Designing a minibinder against elongation factor 1-beta

The target is elongation factor 1-beta from Candidatus Lokiarchaeota, possibly a single domain of it: MTENKPKKKKGPKTLLGVFEIIPDDMEGLDELMEKIIKPTVEKADGIVETYRVQDIAFGAKKIIARIILKERDGGTQPLEDALMGLEEVQRAECSMVSIIS

The starting design is a 92-residue minibinder: GVEELEISNPKRGRTIVISLDTSGDPPVFRVYLILDSRKPWTPEEIERERRRAIRFARSVGRNIGLEVDSVEESEDEDGDTWITVSLKPAPQ

Structure prediction before any mutation:
Amino acid sequence: MTENKPKKKKGPKTLLGVFEIIPDDMEGLDELMEKIIKPTVEKADGIVETYRVQDIAFGAKKIIARIILKERDGGTQPLEDALMGLEEVQRAECSMVSIIS
Amino acid sequence: GVEELEISNPKRGRTIVISLDTSGDPPVFRVYLILDSRKPWTPEEIERERRRAIRFARSVGRNIGLEVDSVEESEDEDGDTWITVSLKPAPQ
């Protein structure tokens, strides 16, 4: 008895990106997330699943956001570039990418 | 000694360095903005980045009881623009 080839899942793959975002202002981060970052992510057809704030050093903070995207040309890089271009953001970097289904 | 946190944005040619120097007395706390001379910066863009750096320095300083004391602009030997934001203890 042999196991036949696995069932093929059809449809676009889904990416999970972990984005680390250092903001300009360490206060009002929930408002930044709701009014600036989430709309930017939504324009890129993504969804912020969850986020948290982590202290770095010297009073600086970063947002660690889990963002769900459908697979696209350039992976997470176009969204990373869009976030990095925001006036309210000092740096944005995708530190981990996973394929999920 | 000197402790630093570097936040670089190479695509913009911009680096922020947060620096605490405890080697002397009193300690010196600074935020440096460094603009890469190999990028074409207009005076308007420099002023915008200067304002952002001051805002950033004020915000991080607030979290550790510091306020902006002074801001200086200079150019290094590579032609990079440096904006140096010095911080001092905030009133209690």

The site on the target includes a hydrophobic patch around Ile56 and Phe58, an acidic loop from Asp24 to Glu27 that also carries Met26, and a stretch from Met84 to Arg91 that offers backbone hydrogen bonds. The binder meets it with its first three strands, a loop and its first helix. All structures and effects on binding here are computed predictions, not measurements. Each mutant is made from the working design, the best one so far, and compared with it.

Mutant 1 changes isoleucine 7 to glutamate and phenylalanine 56 to methionine. In the binder's first strand, Ile7 rests on target Ile22 and Arg91; in its helix, Phe56 lies against target Asp24, Met26 and Gln90. Would these edits be expected to raise or lower binding?

Prediction: Lower it, most likely, and by a lot. The binder can no longer be placed with confidence. Putting a charge beside target Ile22 or losing the aromatic ring could each be responsible.

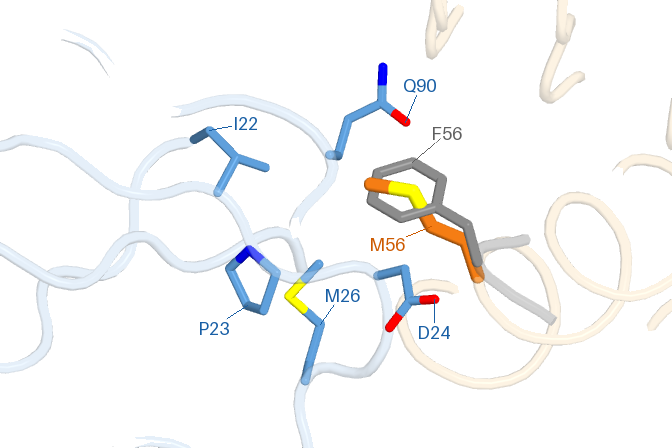
Phenylalanine 56 to methionine near target Asp24, Met26 and Gln90, with the old side chain gray, the new one orange and target residues blue. Here and below, any dashes link polar atoms that lie close in one sampled model; only those that persist from model to model count as bonds in the text.

Mutant 2 changes leucine 5 to alanine in the first strand, where the leucine touches target Ile56 and Phe58. Would this be a gain or a loss for binding?

Prediction: A large loss. No reliable bound arrangement emerges. Alanine is probably too short to fill the space against the hydrophobic patch.

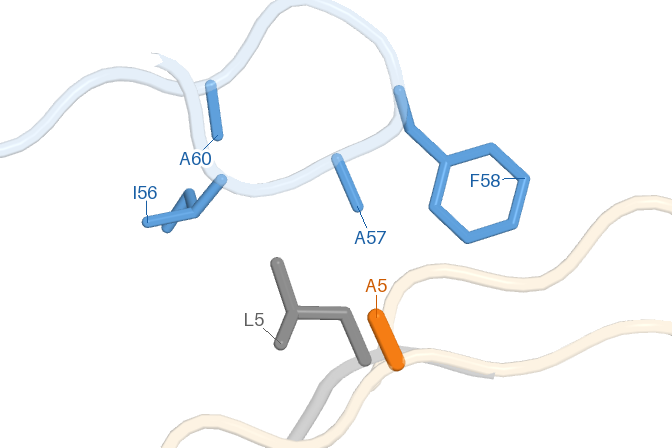
Leucine 5 to alanine, beside target Ile56 and Phe58.

Mutant 3 changes phenylalanine 56 to histidine and valine 60 to leucine, both in the helix. Phe56 contacts target Asp24, Met26 and Gln90, and Val60 contacts target Met26, Gly59 and Ala60. Does the pair favour binding or disfavour it?

Prediction: Disfavours it. Leu60 keeps the valine's partners, while His56 trades the phenylalanine's packing for a hydrogen bond to the backbone of target Asp24. A polar ring may cover target Met26 less well, though the leucine could share the blame.

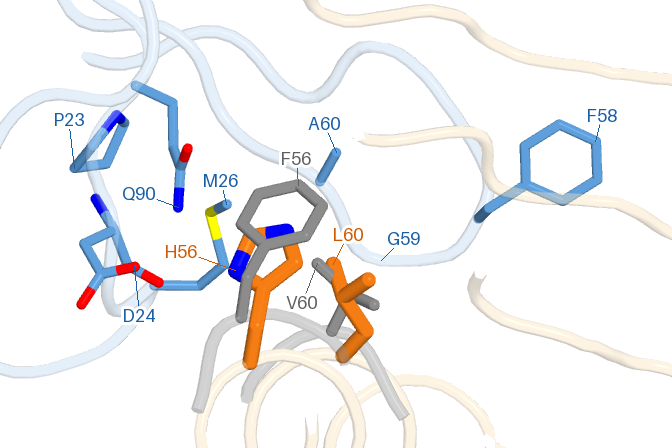
Phenylalanine 56 to histidine and valine 60 to leucine, with target Asp24, Met26, Gly59 and Ala60.

Mutant 4 changes lysine 11 to arginine, at a loop position that forms a salt bridge with target Asp81. Does the binder hold onto the target any differently?

Prediction: Not really; about the same as before. Arg11 keeps the bridge and also leans on Asp81, so either positive side chain seems to serve. The edit is not kept.

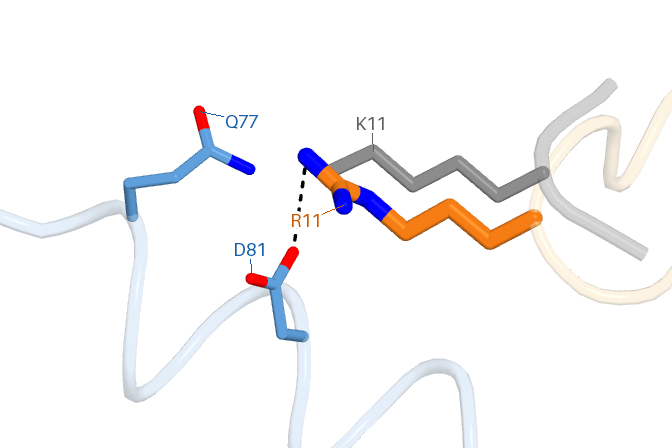
Lysine 11 to arginine, near target Gln77 and Asp81.

Mutant 5 changes glutamate 3 to valine and arginine 62 to methionine. Glu3, in the first strand, touches target Phe58, and Arg62, in the helix, forms a salt bridge with target Glu27. Would the edits raise or lower binding?

Prediction: Neither; they would likely leave it about unchanged. Val3 still touches Phe58, while Met62 makes no lasting contact. The bridge appears dispensable, unless the edits offset each other. The starting design remains the working design.

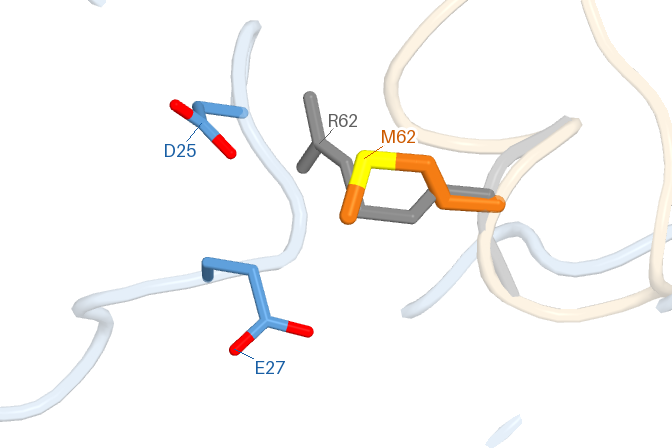
Arginine 62 to methionine, near target Asp25 and Glu27.

Mutant 6 changes arginine 55 to tyrosine and phenylalanine 56 to lysine in the helix. Arg55 only grazes target Asp24, while Phe56 lies against target Asp24, Met26 and Gln90. Would this be a gain or a loss?

Prediction: A loss. Tyr55 touches and hydrogen-bonds to target Asp25, and Lys56 forms a salt bridge with target Asp24. These contacts may not repay the lost phenylalanine packing, since every mutant that replaces that ring fares worse, though always alongside another edit.

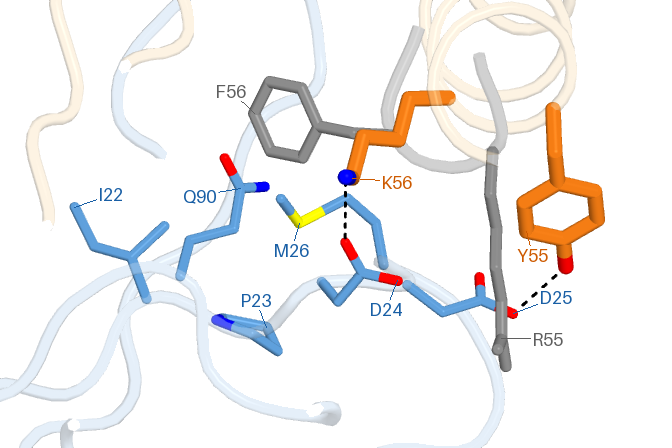
Arginine 55 to tyrosine and phenylalanine 56 to lysine, with target Asp24, Asp25, Met26 and Gln90.

Mutant 7 changes glutamate 3 to alanine and arginine 12 to lysine. Glu3 touches target Phe58; Arg12, in the loop, rests on target Gly85 and hydrogen-bonds to the backbone of Met84 and Gly85. Do the edits favour binding or disfavour it?

Prediction: They favour it strongly, and this becomes the working design. Ala3 still touches Phe58. Lys12 stays against Gly85 but now bonds to the backbone of target Leu86. Binder Asn9 gains hydrogen bonds to the target backbone at Met84 and Gln90, and binder Ile16 meets Gln90. The shorter lysine may seat the loop better, but neither edit is tested alone, and the same Asn9 bonds appear in mutants 3, 4 and 6 without improvement.

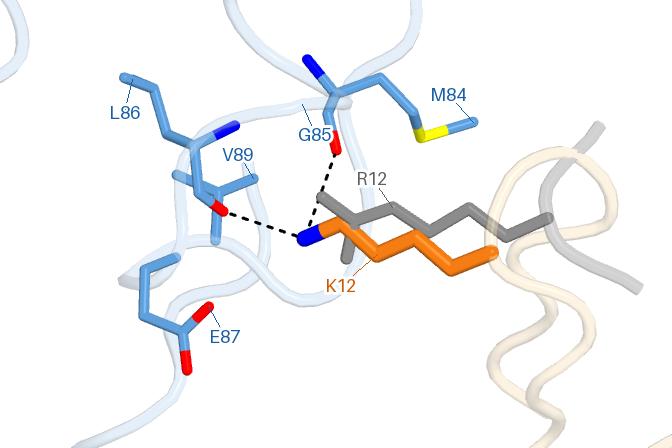
Arginine 12 to lysine, beside target Met84, Gly85 and Leu86.

Mutant 8 changes proline 40 to asparagine, at a loop position with no regular target contact. Does the binder hold on any differently?

Prediction: Yes, it loses some hold. Asn40 makes no steady contact either, yet binder Asn9 loses its bonds to the target backbone while other contacts return. Proline's rigidity may help shape the binder, but the contacts give no direct explanation.

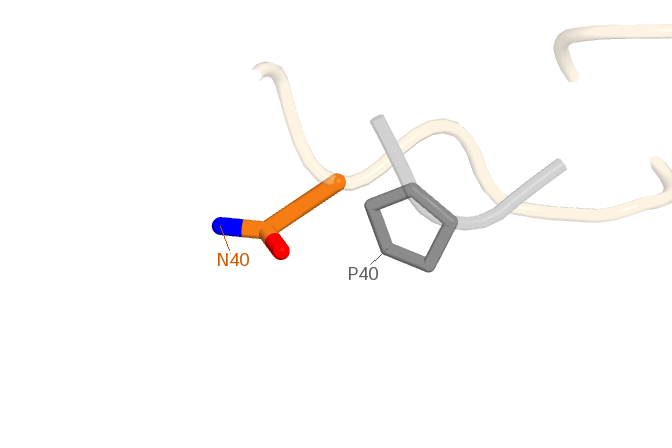
Proline 40 to asparagine, with no target residue close enough to draw.

Mutant 9 changes leucine 5 to phenylalanine and serine 59 to phenylalanine. Leu5 sits on target Ile56 and Phe58; Ser59, in the helix, hydrogen-bonds to target Asp25 and the backbone of Met26. Relative to the working design, would binding rise or fall?

Prediction: Fall, most likely, and steeply. Phe5 additionally reaches target Ile22 and Ala57, and Phe59 lies against target Asp25 and Glu27 without the serine's hydrogen bonds. Binder Arg14 and Ile16 lose their contacts with target Gln90. Either ring may be too bulky, and a nonpolar one seems ill suited to acidic neighbours.

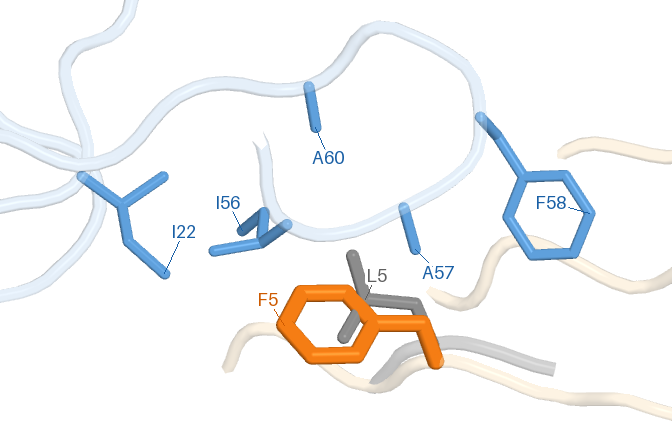
Leucine 5 to phenylalanine, among target Ile22, Ile56, Ala57 and Phe58.

Mutant 10 changes serine 8 to histidine in the first strand, where the serine's backbone hydrogen-bonds to target Arg91. Would this be a gain or a loss?

Prediction: Neither one. His8 makes the same bond, which presumably depends little on the side chain. The edit is not kept.

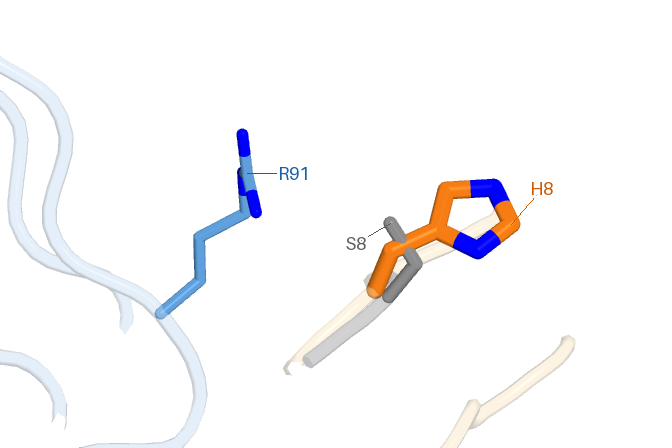
Serine 8 to histidine, beside target Arg91.

Mutant 11 changes glutamate 75 to arginine and serine 86 to tyrosine, in the binder's fourth and fifth strands. Neither original residue has a steady partner on the target. Does the pair favour binding or disfavour it?

Prediction: Favours it, and both edits join the working design. The new residues also stay out of the interface, and binder Ser59 even loses its hydrogen bond to target Asp25. The contacts do not explain this gain.

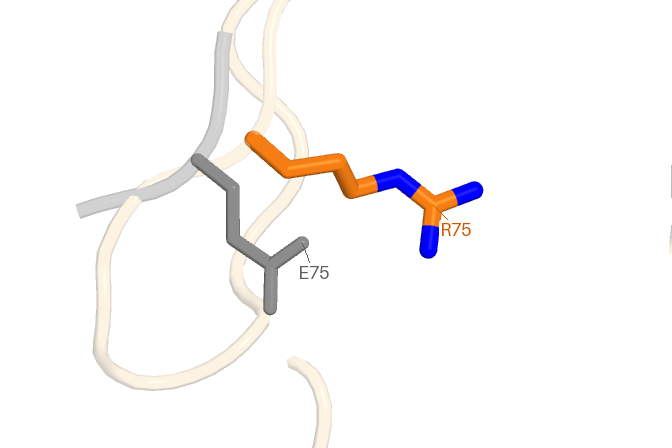
Glutamate 75 to arginine, with no target residue near enough to show.

Mutant 12 changes arginine 14 to alanine and arginine 55 to glutamate. Arg14, in the second strand, hydrogen-bonds to target Gln90. In the working design, Arg55 now forms a salt bridge with target Asp24 and touches Asp25. Does the binder hold on any differently?

Prediction: Yes, it loses much of its hold. Neither new residue keeps a target contact. Glutamate is probably repelled by the acidic loop and alanine cannot make the bond to Gln90, so both edits may contribute.

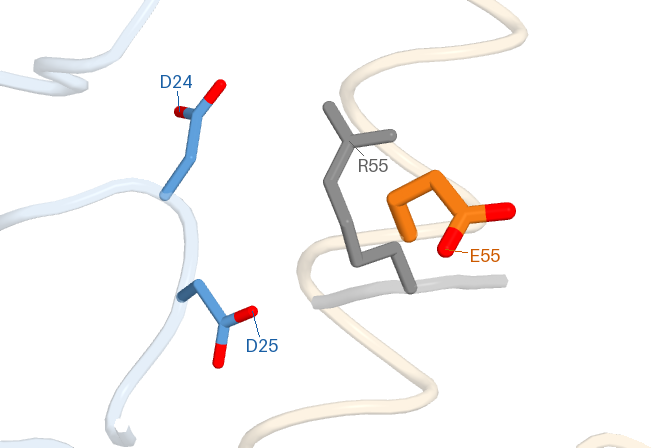
Arginine 55 to glutamate, near target Asp24 and Asp25.

Mutant 13 changes only arginine 14 to glutamine, replacing the side chain that hydrogen-bonds to target Gln90. Would this raise or lower binding?

Prediction: Lower it, most likely. Gln14 finds no lasting partner. Although glutamine can form hydrogen bonds, it probably lacks the reach needed here.

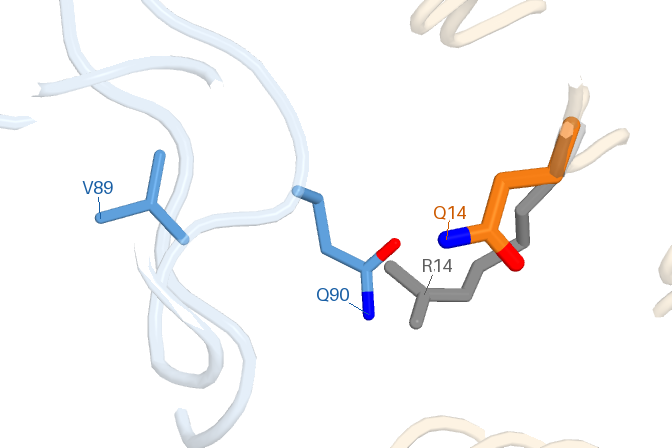
Arginine 14 to glutamine, near target Val89 and Gln90.

Mutant 14 changes alanine 3 to isoleucine and arginine 55 to proline. Ala3 touches target Phe58, and Arg55 engages target Asp24 and Asp25. Would this be a gain or a loss?

Prediction: A large loss. Ile3 still touches Phe58, but Pro55 lets go of the acidic loop, and binder Arg52 loses its salt bridge with target Glu87. Proline removes a charge and tends to disrupt helices, making it the likelier cause, though it is not tested alone.

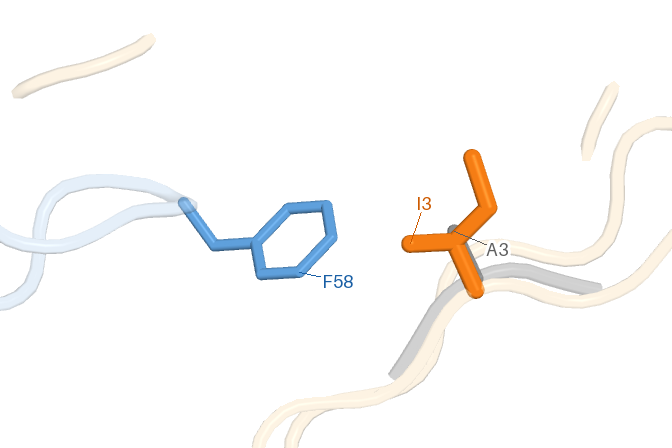
Alanine 3 to isoleucine, beside target Phe58.

Mutant 15 changes lysine 12 to tyrosine. This loop lysine rests on target Gly85 and hydrogen-bonds to the target backbone at Leu86 and Val89. Does the edit favour binding or disfavour it?

Prediction: Disfavours it strongly. Tyr12 instead touches target Met84 and bonds to the backbone of Asp81, and binder Asn9 loses its hydrogen bonds to the target. Lysine's slender chain and charged tip probably fit among the backbone carbonyls in a way a ring cannot.

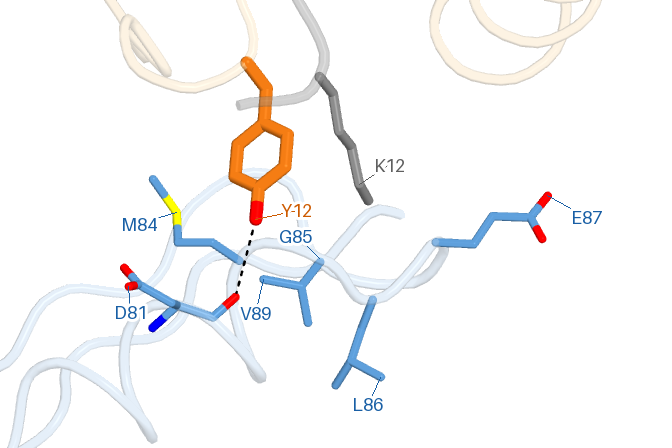
Lysine 12 to tyrosine, with target Asp81, Met84, Gly85, Leu86 and Val89.

Mutant 16 changes asparagine 9 to aspartate. In the first strand, Asn9 touches target Met84 and hydrogen-bonds to the target backbone at Met84 and Gln90. Does the binder hold on any differently?

Prediction: Yes, it holds on far less well. Asp9 still touches Met84, but the hydrogen bonds disappear, as do those of binder Lys12. Aspartate has a similar shape but lacks the amide donor, and its negative charge probably sits badly beside carbonyl oxygens.

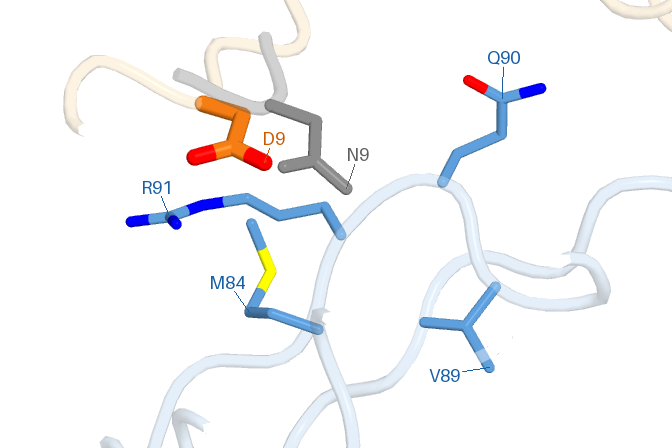
Asparagine 9 to aspartate, near target Met84 and Gln90.

Mutant 17 changes serine 8 to proline. In the working design, this first-strand serine hydrogen-bonds to target Arg91 through both backbone and side chain. Would the edit raise or lower binding?

Prediction: Raise it, most likely, and the edit is kept. Pro8 gives up the side-chain bond but retains the backbone one and lies against Arg91. Since histidine made little difference here, proline's packing or its stiffening of the backbone may account for the gain.

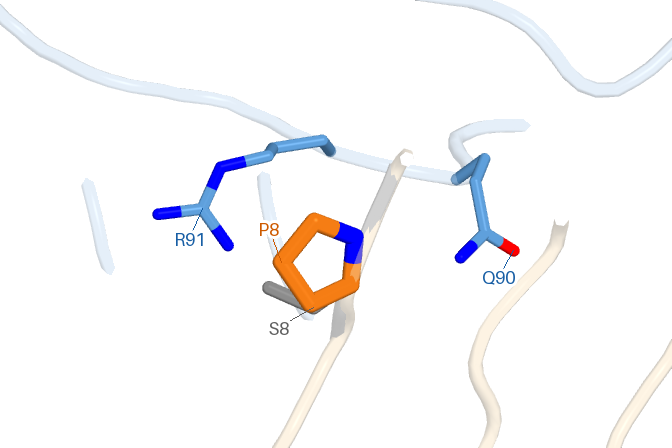
Serine 8 to proline, beside target Gln90 and Arg91.

Mutant 17 is the best design overall, with a confidently modelled interface and far better predicted binding than the start. It carries glutamate 3 to alanine, serine 8 to proline, arginine 12 to lysine, glutamate 75 to arginine and serine 86 to tyrosine.

Its sequence is: GVAELEIPNPKKGRTIVISLDTSGDPPVFRVYLILDSRKPWTPEEIERERRRAIRFARSVGRNIGLEVDSVEESRDEDGDTWITVYLKPAPQ

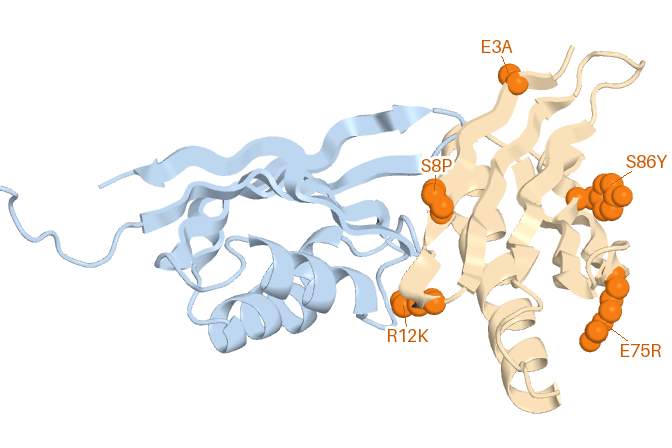
The final complex, with the target pale blue, the binder pale orange and side chains that differ from the start as orange spheres.

Along the target's Met84 to Arg91 stretch, the predictions favour well-placed hydrogen-bond donors on the binder: asparagine at 9, lysine at 12 and a long arginine at 14, with proline at 8 beside them. Against the target's hydrophobic patch they favour leucine at 5, accompanied by binder Ile18, Leu20, Phe29 and Ile64, which remain untested. Paired edits suggest, less firmly, keeping binder Ile7 against target Ile22, binder Phe56 over target Met26, and a positive Arg55 and small polar Ser59 facing the acidic loop.

The predictions weigh against shrinking binder position 5, shortening 14, putting an acid at 9 or an aromatic ring at 12, and replacing Pro40, even though it lies outside the interface. From the paired edits, they also discourage an acid at 7 or 55, proline at 55, polar residues at 56 and bulky rings at 5 and 59.